A minibinder against a bacterial Mrr-like N-terminal domain

The target is a bacterial restriction system protein Mrr-like N-terminal domain-containing protein.

Target sequence: MSKPDQIEVENVNHPDRRHNVDATKYQAVRKTLLEILPAKSPGLTQKQVQEQIKAKLPDELFPGGAKSGWWAKTVQLDLEAKSIIVRERTTPLRWYRS

Starting binder: HVINYSEAEFDEQPELYDEFEKYSNKTLDYIEKGKLKKALKYAKKAVKVRKKLAKFPIMKGQGKDMINDLKAQIIEKAKELAQ

Predicted starting complex, target first:
Amino acid sequence: MSKPDQIEVENVNHPDRRHNVDATKYQAVRKTLLEILPAKSPGLTQKQVQEQIKAKLPDELFPGGAKSGWWAKTVQLDLEAKSIIVRERTTPLRWYRS
Amino acid sequence: HVINYSEAEFDEQPELYDEFEKYSNKTLDYIEKGKLKKALKYAKKAVKVRKKLAKFPIMKGQGKDMINDLKAQIIEKAKELAQ
């Protein structure tokens, strides 16, 4: 009788709502996002985040990088809600670490 | 206030998002090439996938900012080509 480990995430676009997601995948993606994002402007575009995160995520959790885009975006929204990363309102949009 | 997803819903969302990324990346590739009719074609496909993703509360609003960003990039490229 066991429950899968989960973590509660926020979404900066909907701050009144929280969601439970798999903690193991969340933590792997969070670690990788914080490694790849610059500490200052200019940030990375979503495509650059997508490309760089696929190259670094554990293959056993994301074989061939499959399904990682949803996780990257989900963790980005959580970290934005917590002011750990910042969205730049450029064209294209960019993100960096606070 | 906390929403839980079934295992099937957890698999469905990332698969749809991979499809959304595919069409978004094709849109960006065609923008870079200056092929704006093809960029619009794939942007419309990305919009369709975003609508499917929007049924999931965690994805609501998320894809909208990405679609708006694609549109802004198409507009900027069109201005450049019209110079």
């Amino acid at each position: 009788m066991s429950k899968p480990d989960q973590i509660e995430v926020e979404n900066v676009n909907h701050p009144d709502r929280r969601h439970n997601v798999d903690a193991t995948k969340y933590q792997a993606v969070r670690k990788t996002l914080l490694e790849i994002l610059p500490a200052k402007s200019p940030g990375l575009t979503q495509k650059q985040v997508q490309e760089q995160i696929k190259a670094k995520l554990p293959d056993e959790l994301f074989p061939g990088g499959a399904k990682s885009g949803w996780w990257a975006k989900t963790v980005q929204l959580d970290l934005e809600a917590k002011s750990i990363i910042v969205r730049e309102r450029t064209t294209p949009l960019r993100w960096y670490r606070s | 206030h906390v929403i839980n997803y079934s295992e099937a819903e957890f698999d469905e969302q990332p698969e749809l998002y991979d499809e959304f990324e595919k069409y978004s990346n094709k849109t960006l590739d065609y923008i870079e090439k200056g092929k704006l009719k093809k960029a619009l074609k794939y942007a419309k496909k990305a919009v369709k996938v975003r609508k499917k993703l929007a049924k999931f509360p965690i994805m609501k609003g998320q894809g909208k900012d990405m679609i708006n960003d694609l549109k802004a990039q198409i507009i900027e490229k069109a201005k450049e080509l019209a110079q």

All structures and outcomes here come from computation, not from an assay.

The first trial combines M59F and M66D, and ranks better than the starting binder. In a binder loop, Met59 lay against the target's Trp70; Phe59 reaches the target's Lys73 as well, plausibly because a flat ring fits both an indole and a lysine's hydrocarbon stem. In the binder's third helix, Asp66 gives up methionine's packing on the target's Gln46 and Lys73. Neither edit can be credited alone, and both enter the reference, the best design so far.

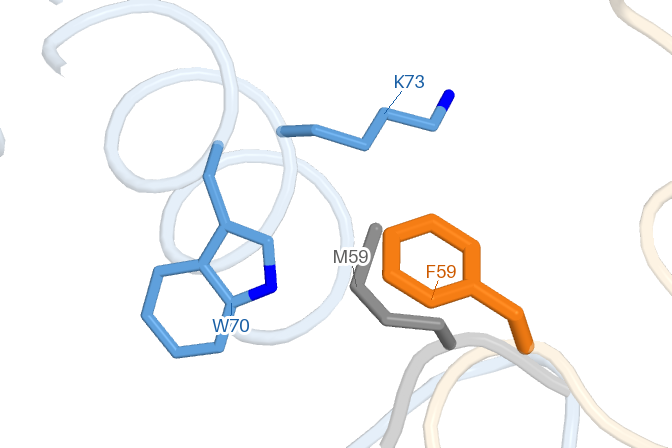
M59F beside the target's Trp70 and Lys73, with the old side chain gray, the new one orange and target residues blue. In every panel, a dashed line is a polar contact in that particular model; the description keeps to bonds found in a majority of the models.

With K44E and Q62W, predicted affinity rises. Binder position 44, in the second helix, has no lasting target contact with either charge. Loop residue 62 trades glutamine's hydrogen bond to the target's Asn13 for tryptophan packing against Lys73 and Leu77. Covering that nonpolar surface is the likelier source of the gain, and both edits join the reference.

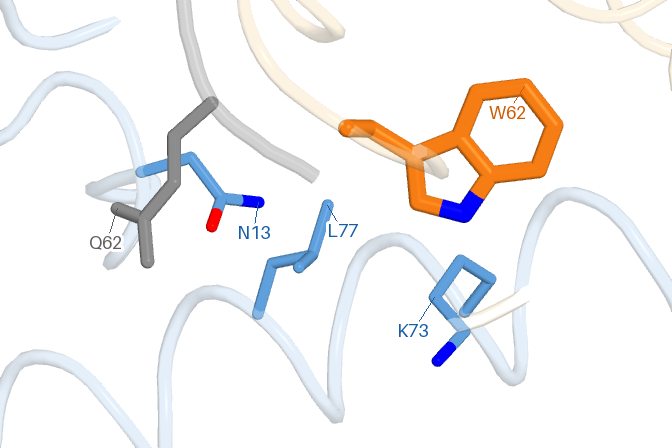
Q62W with the target's Asn13, Lys73 and Leu77, the old binder laid onto the new pose.

G61N, in the same binder loop, is computed to be unfavorable. Glycine only grazed the target's Asn13, whereas asparagine rests against it, so added contact does not ensure a gain. The loop may need a backbone shape that glycine adopts more easily, and the reference keeps Gly61.

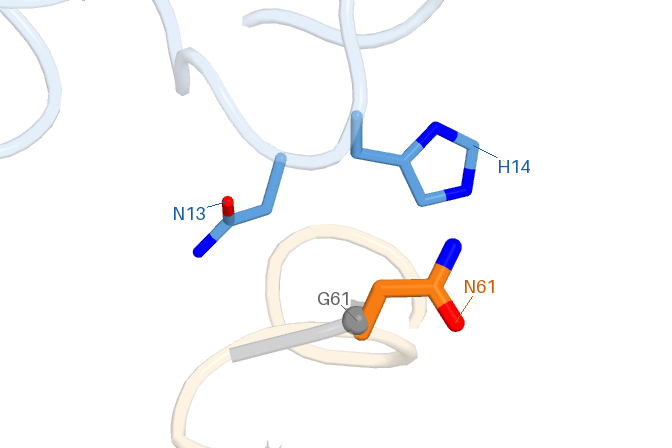
G61N near the target's Asn13 and His14.

Next come E21F and F59Y, which together rank far worse and are dropped. In the binder's first helix, Phe21 keeps glutamate's contact with the target's Gln50 and adds Gly69. Tyr59, however, touches only the target's Trp70, where phenylalanine also covered Lys73 and Thr74. The pose shifts, and the binder's Gln13 leaves Trp70. The added hydroxyl may fit poorly, though Phe21 could equally be responsible.

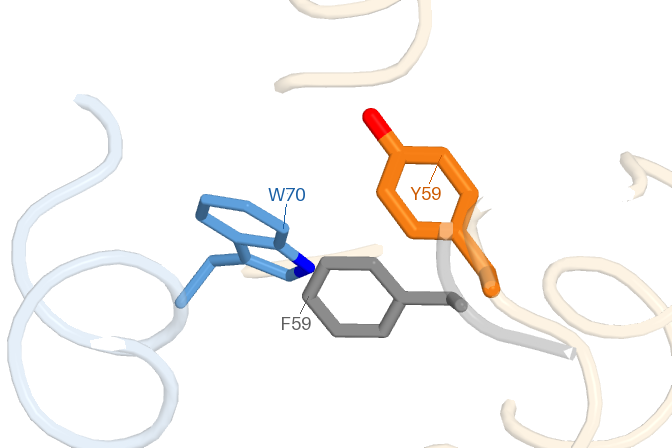
F59Y beside the target's Trp70, the old binder laid onto the new pose.

H1Q with D65E leaves predicted affinity about the same. The binder's first residue only brushes the target in either form. In the third helix, Glu65 preserves aspartate's salt bridges to the target's Arg87 and Arg89, suggesting that charge matters more here than length. The reference is unchanged.

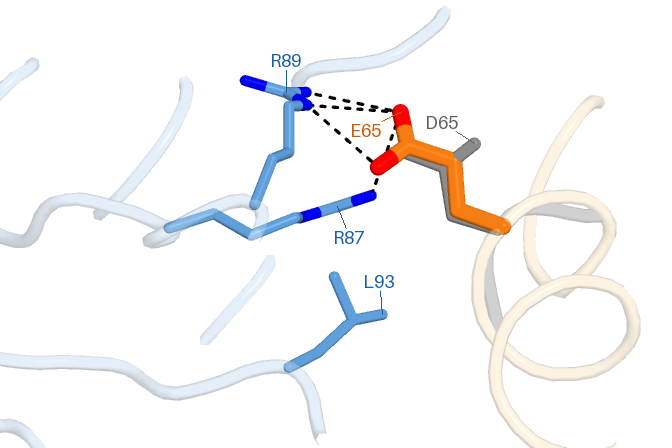
D65E with the target's Arg87, Arg89 and Leu93.

The pair I3R and D11E is predicted to be harmless, but is not adopted. Glu11, in the binder's first helix, maintains the salt bridge to the target's Lys67. Arg3 loses isoleucine's backbone hydrogen bonds to the target's Arg18 and Asn20 and its packing on His19. This pairing at the binder's tail looks substantial, yet appears dispensable.

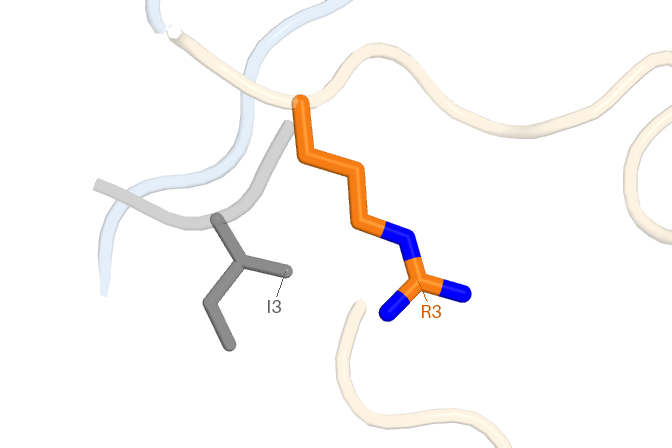
I3R, the old binder laid onto the new pose, with no target residue close enough to draw.

F10L and Q73S are expected to reduce affinity sharply. Both shorten a binder side chain: Leu10, in the first helix, scarcely reaches the target's Trp70, and Ser73, in the third, retreats from the target's Pro92. The binder's Ile58 also leaves Trp70. Thinner packing at either site could explain the loss, and both edits are discarded.

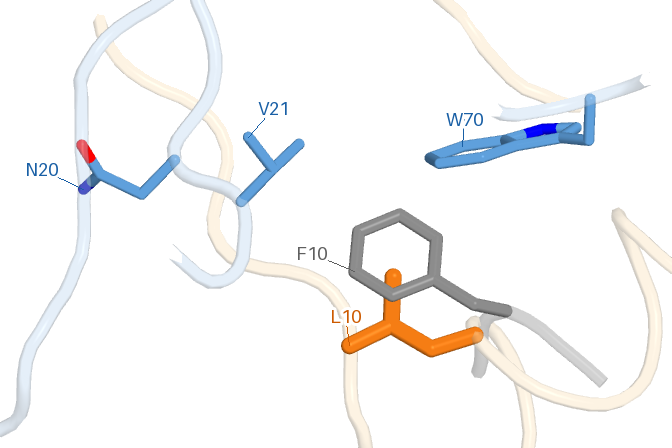
F10L near the target's Asn20, Val21 and Trp70.

A trial of D29N and F59L ranks worse and is set aside. Binder residue 29, in the first helix, stays at the fringe of the target's Lys47. Leu59 retains phenylalanine's partners on the target and adds Leu77, while the binder's Tyr17 parts from the target's Gln50. A branched side chain may fit less snugly than a ring, though the lost charge at 29 could also matter.

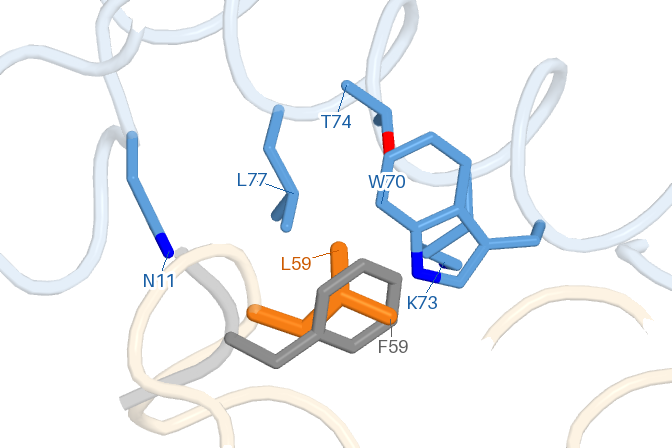
F59L among the target's Asn11, Trp70, Lys73, Thr74 and Leu77.

When Y17S accompanies Q73R, predicted affinity falls steeply. The binder's Tyr17, in the first helix, lay across the target's Gly69, Trp70 and Lys73 and hydrogen-bonded to Gln50. Serine is too small to span that surface, while Arg73 brings a positive charge toward an already basic region. The variant cannot be placed on the target with confidence, so these reasons are conjecture, and the reference stands.

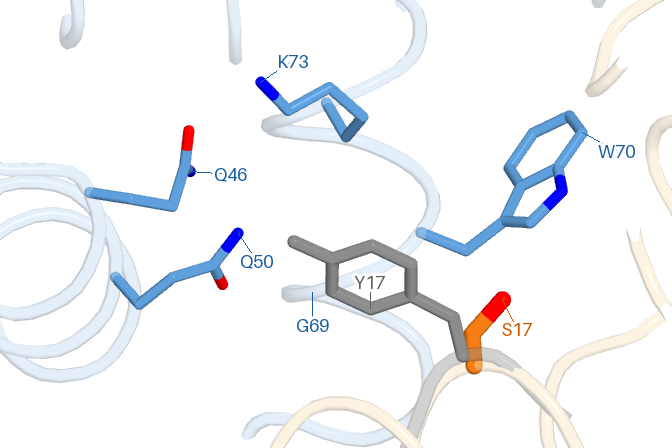
Y17S with the target's Gln46, Gln50, Gly69, Trp70 and Lys73, the variant laid onto the earlier design's pose.

F59M and W62Q restore the starting residues at both loop positions, and the result is computed to be unfavorable. Met59 still touches the target's Trp70, Lys73 and Thr74; Gln62 still touches Lys73 and Leu77, and adds hydrogen bonds to Asn13 and Arg87. The partners alone do not explain the decline. Broad, rigid rings may cover them better than flexible chains, and the reference retains both aromatics.

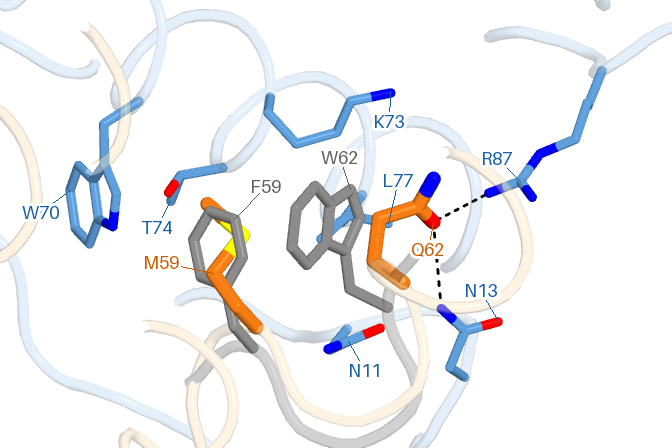
F59M and W62Q with the target's Asn11, Asn13, Trp70, Lys73, Thr74, Leu77 and Arg87.

D29N on its own ranks level with the reference and is not kept. Either side chain only skims the target's Lys47, so the charge seems to contribute little. This points to F59L as the cause of the earlier loss when the two were combined.

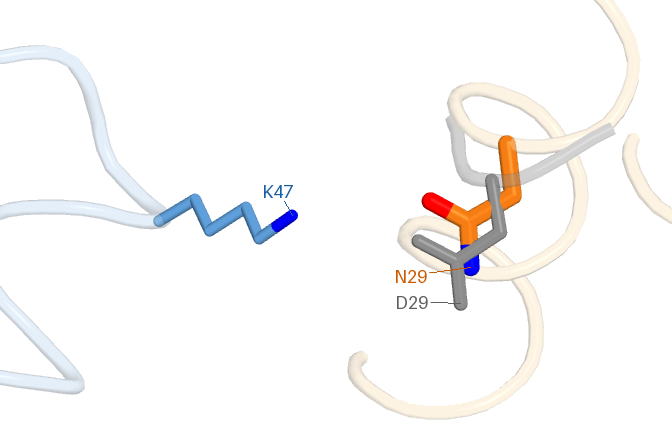
D29N beside the target's Lys47.

F59E with D69E is predicted to be very harmful. Glu69, in the binder's third helix, preserves the packing on the target's Pro92 and Leu93 and the hydrogen bond to the Leu93 backbone. Glu59 hydrogen-bonds to the target's Trp70 but forfeits the ring's packing. A carboxylate on this largely nonpolar patch is the likelier problem, and neither edit is retained.

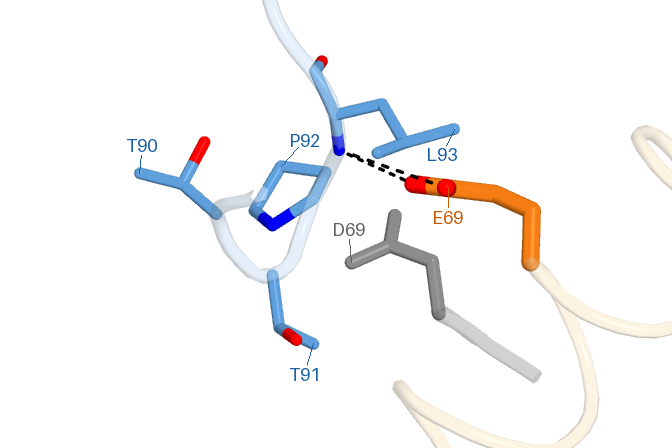
D69E with the target's Thr90, Thr91, Pro92 and Leu93.

Y17W and K60L together rank far worse, leaving the reference as it is. Trp17 still covers the target's Gly69, Trp70 and Lys73, but its hydrogen bond goes to the Gly69 backbone instead of Gln50. In the binder loop, Leu60 loses the backbone hydrogen bond to the target's Asn11 and the packing on His14, and neighboring Ile58 releases Asn11 and Trp70. The loop seems to be unseated, although either edit could cause this.

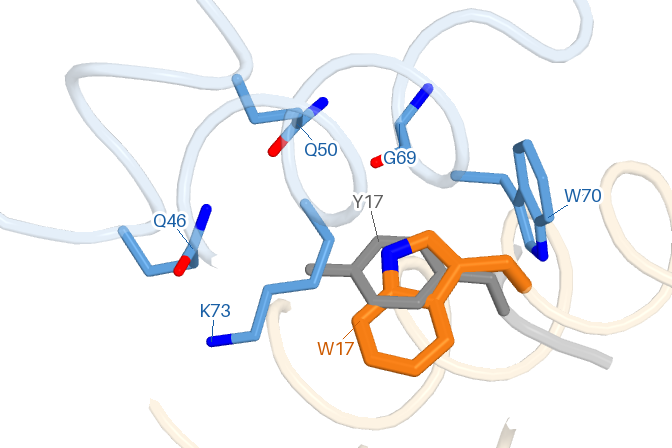
Y17W with the target's Gln46, Gln50, Gly69, Trp70 and Lys73.

For D11N and Q73K, predicted affinity drops markedly, and the pair is rejected. Neutral Asn11 loses the salt bridge to the target's Lys67, the binder's Lys73 leaves the target's Pro92, and the pose shifts. Every replacement of the binder's Gln73 has accompanied a large loss, which implicates that position, but each came with a second edit.

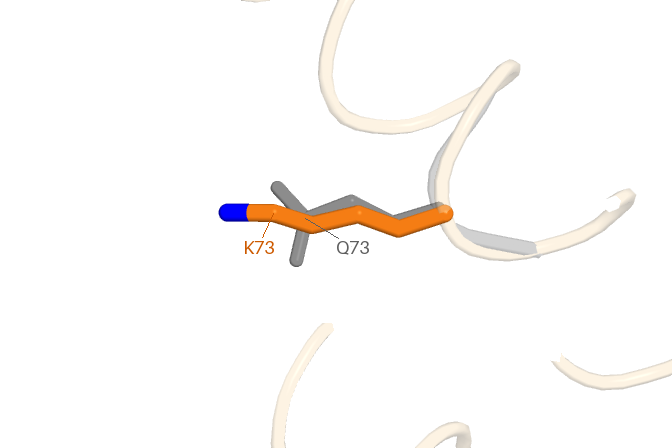
Q73K, the old binder laid onto the new pose, with no target residue close enough to draw.

Combining K60E with W62F is expected to reduce affinity. Glu60 gains a salt bridge to the target's Arg17 but loses the backbone hydrogen bond to Asn11. Phe62 stays on the target's Lys73 yet no longer reaches Leu77, so the smaller ring may cover too little. The reference keeps Lys60 and Trp62.

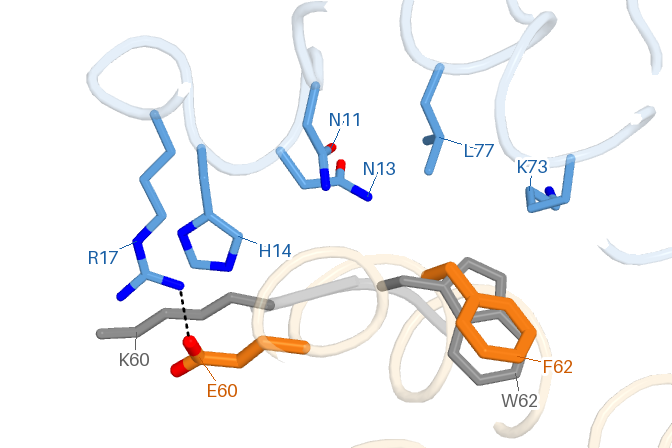
W62F and K60E with the target's Asn11, Asn13, His14, Arg17, Lys73 and Leu77.

P14Y with K60E is computed to be neutral and is not carried forward. Tyr14, in the binder's first helix, meets the target's Lys67 and Trp70 as proline did. Glu60 again pairs with the target's Arg17, and its backbone now bonds to His14. Unless Tyr14 masks a cost, K60E is tolerated, making W62F the likelier liability in the previous trial.

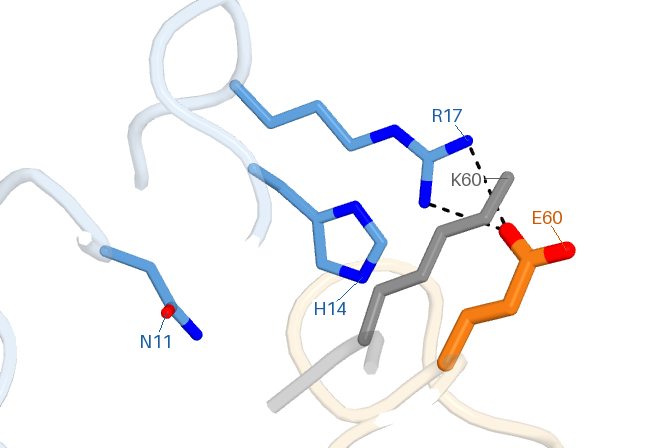
K60E with the target's Asn11, His14 and Arg17.

L28G and D66N rank far worse and are abandoned. Neither original binder residue did more than graze the target, Leu28 at Lys47 and Asp66 at Lys73, Leu93 and Trp95. Yet the pose shifts and the binder's Trp62 leaves the target's Leu77. Glycine may weaken the first helix, or Asn66 may lose a useful attraction to the target's Lys73; the direct contacts cannot decide.

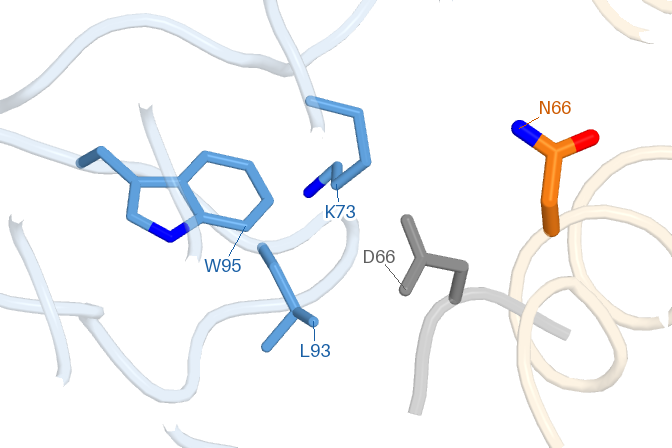
D66N near the target's Lys73, Leu93 and Trp95.

P14M is predicted to be helpful and enters the reference. Met14 keeps proline's contacts with the target's Lys67 and Trp70 and extends to Trp71, which tyrosine did not pack against. A flexible nonpolar chain plausibly follows this surface better than either ring. The salt bridge to the target's Lys67 passes from the binder's Asp11 to Asp18.

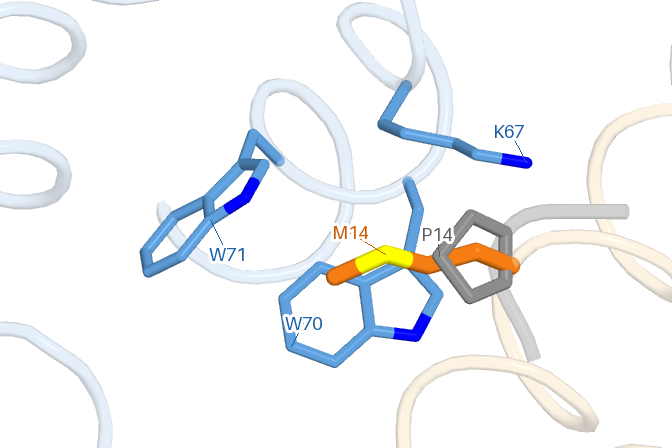
P14M with the target's Lys67, Trp70 and Trp71.

This last reference is the best design overall. It carries P14M, K44E, M59F, Q62W and M66D, ranks far better than the start, and has a confidently predicted interface.

Final binder: HVINYSEAEFDEQMELYDEFEKYSNKTLDYIEKGKLKKALKYAEKAVKVRKKLAKFPIFKGWGKDDINDLKAQIIEKAKELAQ

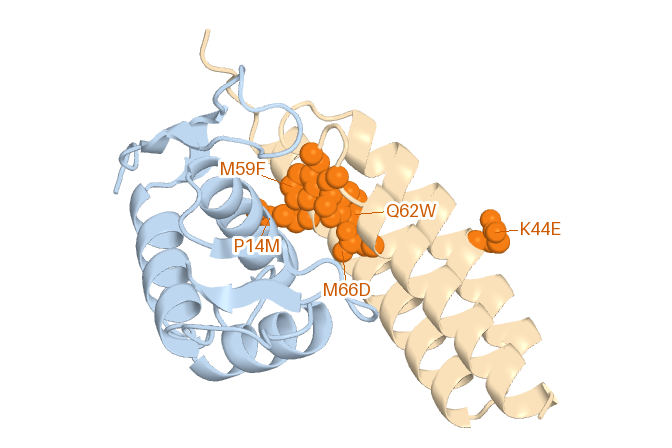
The whole final complex, with the target pale blue, the binder pale orange and side chains that differ from the start as orange spheres.

The predictions favor broad nonpolar cover of the target helix bearing Trp70, Trp71, Lys73 and Leu77. On the binder, that means methionine at 14, phenylalanine at 59 and tryptophan at 62, supported by Phe10, Tyr17 and Ile58. Around this core, they favor glycine at 61, a loop backbone within reach of the target's Asn11, and acidic side chains facing the target's Lys67, Arg87 and Arg89. The binder's Asp69 and Gln73 lie against the target's Pro92, and Gln73, Leu28 and Asp66 seem worth preserving, though the evidence comes from paired edits.

Binder positions 1, 3, 29 and 65 appear to tolerate the changes tried. The predictions argue against polar or nonaromatic replacements at 59, a smaller side chain at 62, shortening Phe10 or Tyr17, and positive charge at binder position 73, even where the variant gains a hydrogen bond or salt bridge.